Designing an antibody Fv against a molybdopterin synthase sulfur carrier subunit

The binder covers a surface of strands and loops on the molybdopterin synthase sulfur carrier subunit from Marinomonas, where exposed phenylalanines lie beside a polar, acidic loop.

Target sequence: MAKIKVVYFASIKEMLGKDSEVIELDASLSVSDLKERLASQYAQPELASSKTKAAIDQEFARDGDIIDPLSVTEVAFFPPVTGG

Starting design: VH: EVQLQQSGPELVKPGASVKISCKASGYTFADHAMHWVKQSHGKSLEWVGYTFLLAAHAGYNQKFKSKATLTLDNSSRTAYMELRSLTSEDSAVYYCVRIKRSSSGRTTFYWGQGTTLTVSS VL: DIKMTQSPSSMYASLGERVTITCKASQGIDNVLSWFQQKPGKSPKTLIYRASNLNDGVPSRFSGSGSGQDYSLTISSLEYEDMGIYYCLQHLNKPYTFGAGTKLELK

The two are predicted to dock like this:
Amino acid sequence: MAKIKVVYFASIKEMLGKDSEVIELDASLSVSDLKERLASQYAQPELASSKTKAAIDQEFARDGDIIDPLSVTEVAFFPPVTGG
Amino acid sequence: EVQLQQSGPELVKPGASVKISCKASGYTFADHAMHWVKQSHGKSLEWVGYTFLLAAHAGYNQKFKSKATLTLDNSSRTAYMELRSLTSEDSAVYYCVRIKRSSSGRTTFYWGQGTTLTVSS
Amino acid sequence: DIKMTQSPSSMYASLGERVTITCKASQGIDNVLSWFQQKPGKSPKTLIYRASNLNDGVPSRFSGSGSGQDYSLTISSLEYEDMGIYYCLQHLNKPYTFGAGTKLELK
């Protein structure tokens, strides 16, 4: 069982009413799996959207990328930059 | 290969502002945060803050929030740190740093060569 | 902010001597700690990442240990090229914080 910090920026932070939390993971999971877990926990289905961007340890992450709780310390979720 | 090339040394007067640049190559600039570190008196190291273009976010050490402004220009792959209202306390070597964590947990630090700022009265 | 207390601030040591430098964090940092060596006029160079992992190209006489709040860097047998300043960095929580540095000089 390992802990990671989840950080929320911009509208995601406002949607959840917090800027960060620590969660416990007992196994690796994909970014999309973590999105779905948090979307269910907060009853916020938009959080699981593919438009919700993620970063692992301050590096861009795709929905299929794996979060290994033994090597990852921080995951961030944020909205897309429009116009791009 | 990853390279961070910083602008040259600066000699400025108290009260002025300066903008230090850090040009990145060898990786996808927009996908990674850029960190800044101040080294005072050739020894003391302090984390200033970071920018992360993809998240449209800049985070600051509270100590530097009123002193520094961190920005990015993706088209030129250049990070900037602007320091304002300069005093002798701002004389230091400033580094840009990319911190990369691999999936295996390896952490790699890529440092710029440093920019010496001298504020002389 | 997590305070990193690094000891000693400076030391003299002889060739072949075992050298130990310590960093104590004001709270647990989950081994998210790196050790650096800096030579005059150069950028810091990573020796150890994640408390105990030797970075590529770093001689095996360097090792890192510790957990929780207490961390150490050890040079098993000091060499001429090991002179310089050593730093720890916790990069678990922002603001990231460095130890004050240890200047290592040859006796």

Binder residues are marked HC (heavy chain) or LC (light chain) and numbered sequentially along each chain. All structures and binding outcomes here come from computation, not measurement.

1. HC D31 packs against target F60 and shares a backbone hydrogen bond with it, HC Y50 rests on target Q58, and HC R101 forms a salt bridge with target D57 and bonds to the S71 backbone. How does predicted affinity change with HC D31E, Y50M and R101N?

Result: Predicted affinity falls. The variant cannot be placed reliably on the target, so contacts offer no explanation. Losing a positive charge beside the acidic loop may contribute. The starting sequence remains the working design.

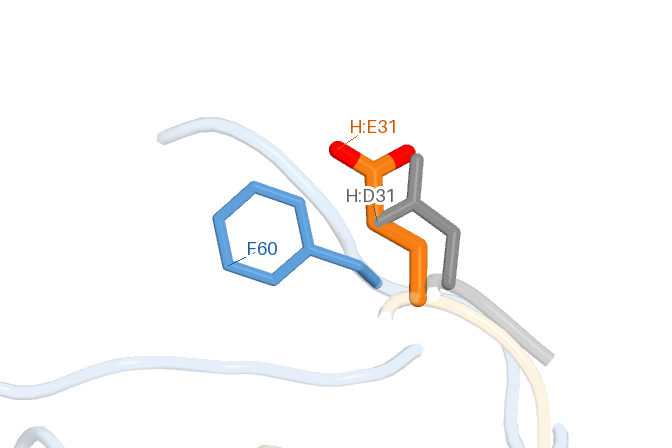
HC D31E beside target F60, with the old side chain gray, the new one orange and target residues blue. Only one of the repeated predictions is pictured each time, with dashes for its possible hydrogen bonds; the discussion ignores those that don't recur across predictions.

2. HC I99 and LC N93 have no stable target contacts, while LC K94 pairs with target E74. How are HC I99P, LC N93D and LC K94R expected to compare with the working design?

Result: Binding is likely much improved. LC D93 gains a salt bridge to target K5, LC R94 keeps the E74 pairing despite nearing the positive K5, and HC P99 grazes target D57 and Q58. HC K100 and R101 lose their salt bridges, but HC R101 gains contacts with target I56 and E59, and HC T107 hydrogen-bonds to target D57. The new charge pair and a proline-stiffened loop may both help. All three substitutions carry forward.

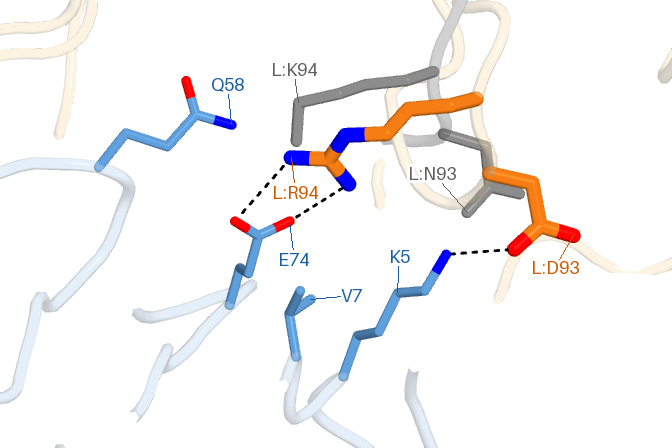
LC K94R and N93D with target K5, V7, Q58 and E74.

3. HC F52 lies against target A55, Q58 and F78, and HC H57 against target F9. What happens to modelled binding with HC F52I and H57Y?

Result: Modelled binding is severely impaired, and no trustworthy pose emerges. A branched isoleucine may be a poor replacement for a flat ring, but this variant cannot separate the two substitutions. Neither is kept.

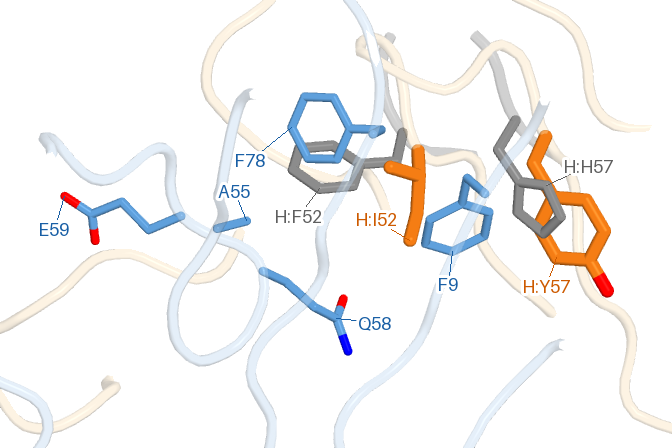
HC F52I and H57Y with target F9, A55, Q58 and F78.

4. HC L53 only brushes target V81, while HC A55 nestles against target F9 and F78. Is the variant with HC L53F and A55G an upgrade or a downgrade?

Result: A large predicted downgrade. HC F53 reaches target F60, F78 and V81, but HC G55 has no lasting contact and HC L54 loses target F60 and F78. The new ring may displace its neighbour, while glycine removes a methyl group and may loosen the loop. The working design stands.

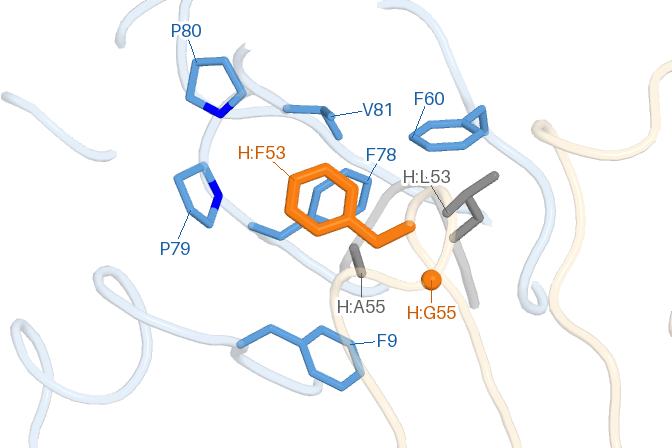
HC L53F and A55G with target F9, F60, F78 and V81.

5. HC A55 contacts target F9 and F78. LC R50 hydrogen-bonds to the backbone of target K3 and P69 and lies along S71 and T73. Is the binder improved by HC A55S and LC R50H?

Result: It appears not; predicted binding stays about the same. HC S55, still small, keeps both phenylalanine contacts. LC H50 merely skims target L70 and S71, but HC R106 gains a hydrogen bond to S71, which may compensate. Neither substitution is adopted.

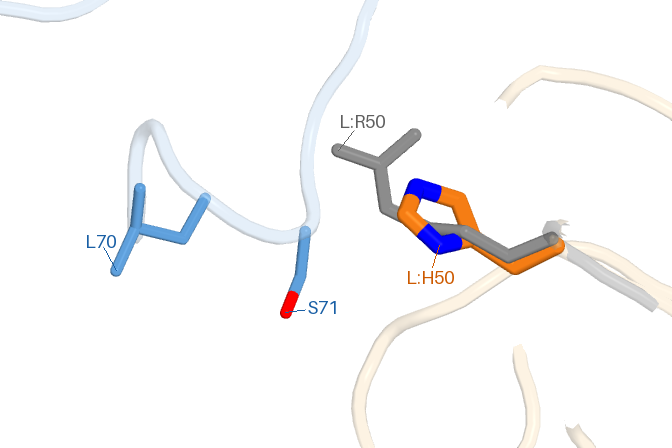
LC R50H near target L70 and S71, with the old binder laid onto the new pose.

6. The ring of HC F52 spans target A55, Q58 and F78. How does predicted affinity respond to HC F52S alone?

Result: Predicted affinity falls. HC S52 makes no persistent contact, probably because serine is too short and polar to cover the surface that the ring buries. The phenylalanine stays.

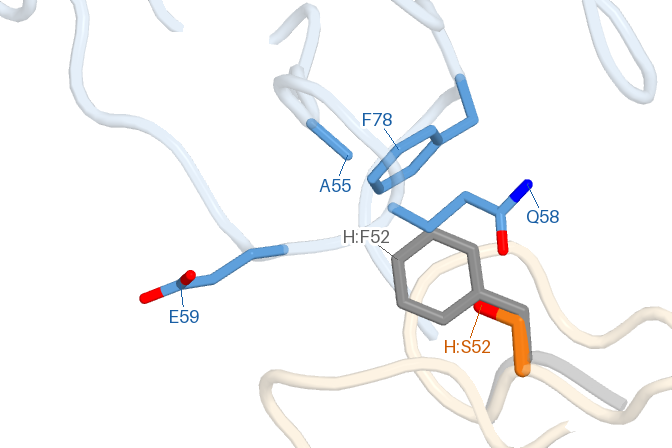
HC F52S with target A55, Q58, E59 and F78.

7. HC L54 sits against target F60 and F78. What is expected of HC L54I relative to the working design?

Result: Binding is likely improved. HC I54 touches the same two rings, so the contacts do not explain the gain. Branching closer to the backbone may fit this hydrophobic patch more snugly. The substitution joins the working design.

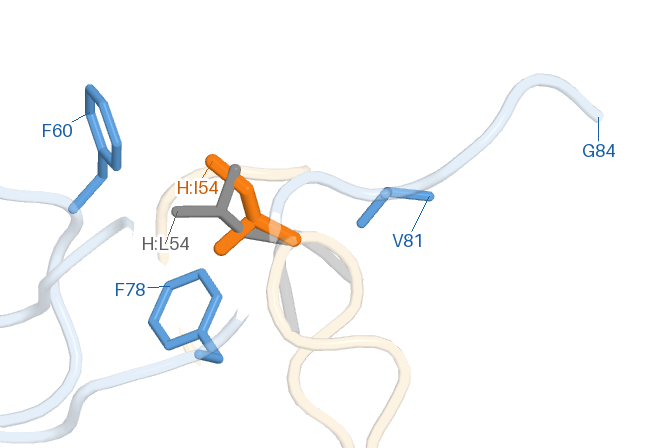
HC L54I with target F60, F78, V81 and G84.

8. HC H57 meets target F9, and LC D30 meets target K3. How does modelled binding fare with HC H57Y and LC D30Y?

Result: Modelled binding improves. HC Y57 stays on target F9, while LC Y30 covers target V22 as well as K3, plausibly because a ring suits both valine and the hydrocarbon stem of lysine. Both carry forward, though neither can be credited alone. This also makes HC F52I the likelier cause of the loss in variant 3.

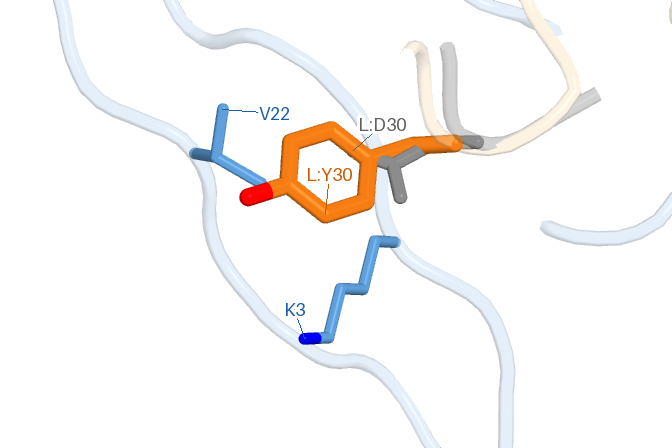
LC D30Y with target K3 and V22.

9. HC P99 lightly touches target D57 and Q58. The framework residue LC Y49 both packs against and hydrogen-bonds to target D57 and T73. Do HC P99S and LC Y49R make an upgrade or a downgrade?

Result: A predicted downgrade. HC S99 bonds to the target D57 backbone, and LC R49 forms a salt bridge with target D57 and a hydrogen bond with T73. These polar links may not repay the loss of tyrosine's packing or proline's rigidity. Both substitutions are dropped.

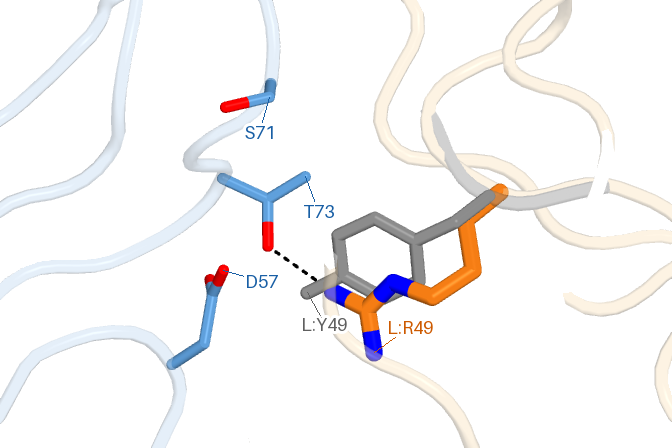
LC Y49R with target D57, S71 and T73.

10. HC I54 rests on target F60 and F78, HC A56 grazes target V81, and HC T107 hydrogen-bonds to target D57. Is the binder improved by HC I54F, A56Y and T107Y?

Result: It appears not; predicted binding worsens greatly. HC Y56 settles on target V81, but HC F54 finds no stable partner, and HC Y107 touches target D57 without the hydrogen bond. Three added rings may be more bulk than the site accommodates. The working design is unchanged.

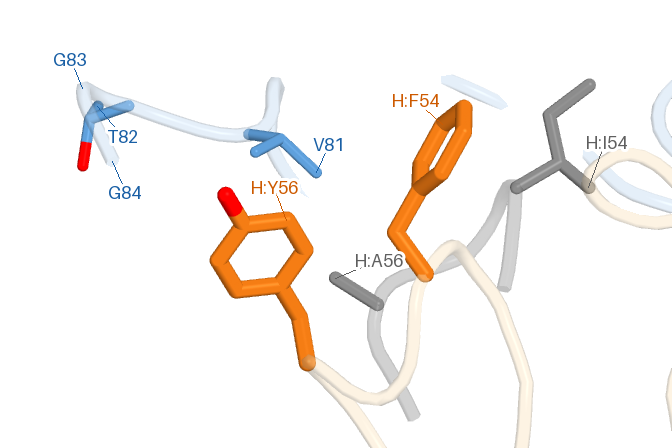
HC I54F and A56Y near target V81 to G84, with the old binder laid onto the new pose.

11. HC D31 lies against target F60, HC P99 skims target D57 and Q58, and LC D93 pairs with target K5. What do HC D31Y, HC P99L and LC D93W do to predicted affinity?

Result: Predicted affinity falls. HC Y31 preserves the packing and backbone bond with target F60, HC L99 leans on target D57, and LC W93 covers target K5 and V22. The lost salt bridge or the lost proline could be responsible. None is retained.

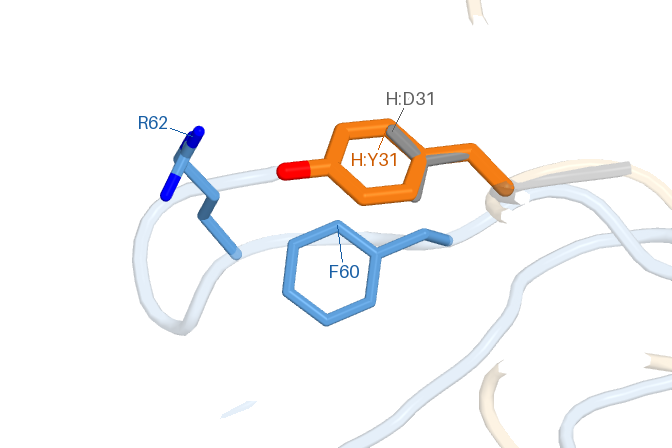
HC D31Y with target F60 and R62.

12. HC I54 contacts target F60 and F78, HC P99 brushes target D57 and Q58, and LC Y30 covers target K3 and V22. How are HC I54A, HC P99I and LC Y30S expected to compare with the working design?

Result: Binding is likely much impaired. Without a dependable pose, the cause is uncertain, though shrinking two packing side chains while removing the proline could weaken several regions at once. The variant is set aside.

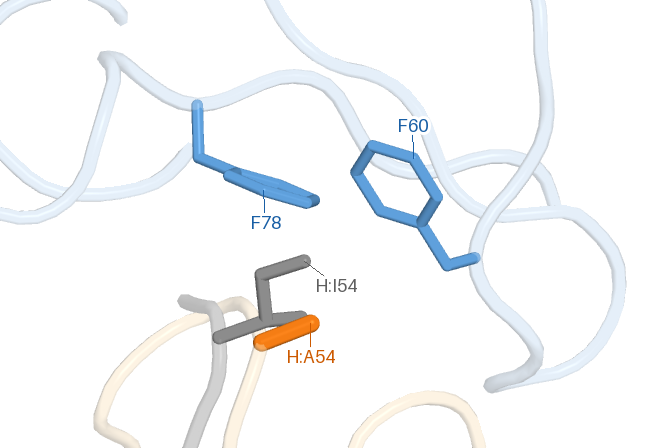
HC I54A with target F60 and F78.

13. HC K100 scarcely reaches target E59, whereas HC R101 stretches across target I56, D57 and E59, with a backbone hydrogen bond to E59. What is the modelled outcome of HC K100L and R101I?

Result: Modelled binding is strongly impaired. HC L100 has no consistent contact, and HC I101 keeps only the packing on target E59. The acidic loop probably favors arginine's reach and nearby positive charge, although the two substitutions are not separated. Both original residues stay.

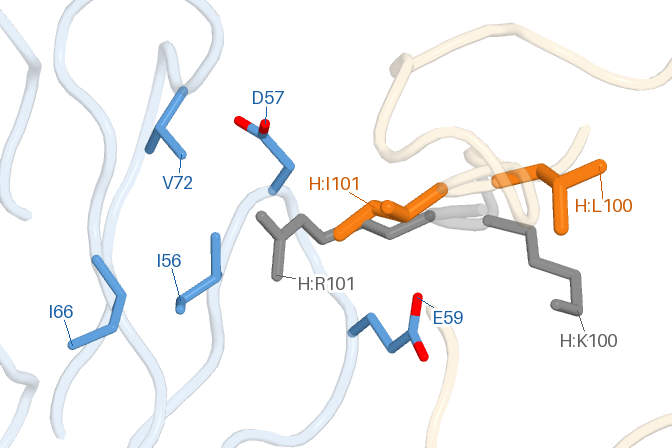
HC R101I and K100L with target I56, D57 and E59.

14. HC Y57 rests on target F9. Is HC Y57F an upgrade or a downgrade?

Result: Neither; the prediction is a sideways move. HC F57 keeps the same contact, suggesting that the hydroxyl adds little. The working design retains tyrosine.

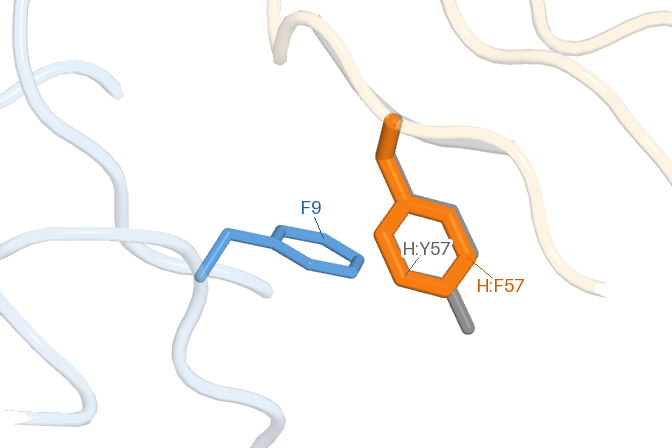
HC Y57F with target F9.

15. LC R50 hydrogen-bonds to the backbone of target K3, P69 and V72 and runs along L70, S71 and T73. Is the binder improved by LC R50Q?

Result: It appears not; predicted binding worsens sharply. LC Q50 still touches target S71 and T73 but bonds only to the S71 backbone, and LC Y49 loses its hydrogen bonds to target D57 and T73. Histidine in variant 5 also gives up arginine's bonds, with no clear cost, so the disturbance to LC Y49 or the different surrounding sequence may matter here. Arginine stays.

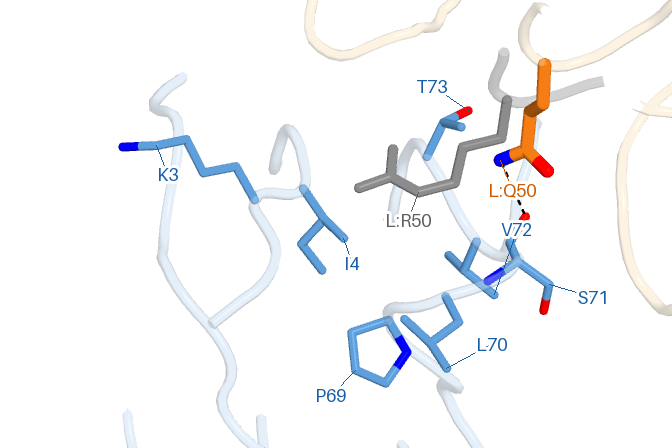
LC R50Q with target K3, P69, L70, S71, V72 and T73.

The best design is variant 8, which carries HC L54I, H57Y and I99P with LC D30Y, N93D and K94R. It is predicted to bind far better than the start, and its interface is modelled with confidence.

Final design: VH: EVQLQQSGPELVKPGASVKISCKASGYTFADHAMHWVKQSHGKSLEWVGYTFLIAAYAGYNQKFKSKATLTLDNSSRTAYMELRSLTSEDSAVYYCVRPKRSSSGRTTFYWGQGTTLTVSS VL: DIKMTQSPSSMYASLGERVTITCKASQGIYNVLSWFQQKPGKSPKTLIYRASNLNDGVPSRFSGSGSGQDYSLTISSLEYEDMGIYYCLQHLDRPYTFGAGTKLELK

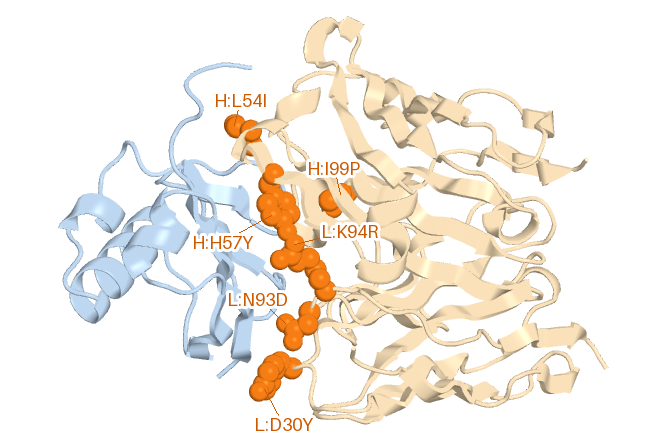
The final complex, with the target pale blue, the binder pale orange and side chains that differ from the start as orange spheres.

Around target F9, F60 and F78, the predictions favor closely fitted side chains: isoleucine at HC 54, a small residue such as alanine or serine at HC 55, and tyrosine or phenylalanine at HC 57. Along the acidic loop from target D57 to E59, they favor phenylalanine at HC 52 and designs that combine HC P99 and R101 with hydrogen bonds from HC T107 and LC Y49. Backbone bonds from HC D31 and A33 hold target F60 and Q58, and HC H35 and LC Y96 also bond to Q58.

Elsewhere, the favored design places an aromatic ring at LC 30 over target K3 and V22, an acid at LC 93 opposite target K5, and arginine at LC 50 along target P69 to T73. Several of these preferences rest on combined substitutions and remain tentative. The predictions argue against serine at HC 52 and glutamine at LC 50, and against combinations that crowd HC 53 to 56 with rings, trim packing side chains, replace the proline or strip positive charge from beside the acidic loop.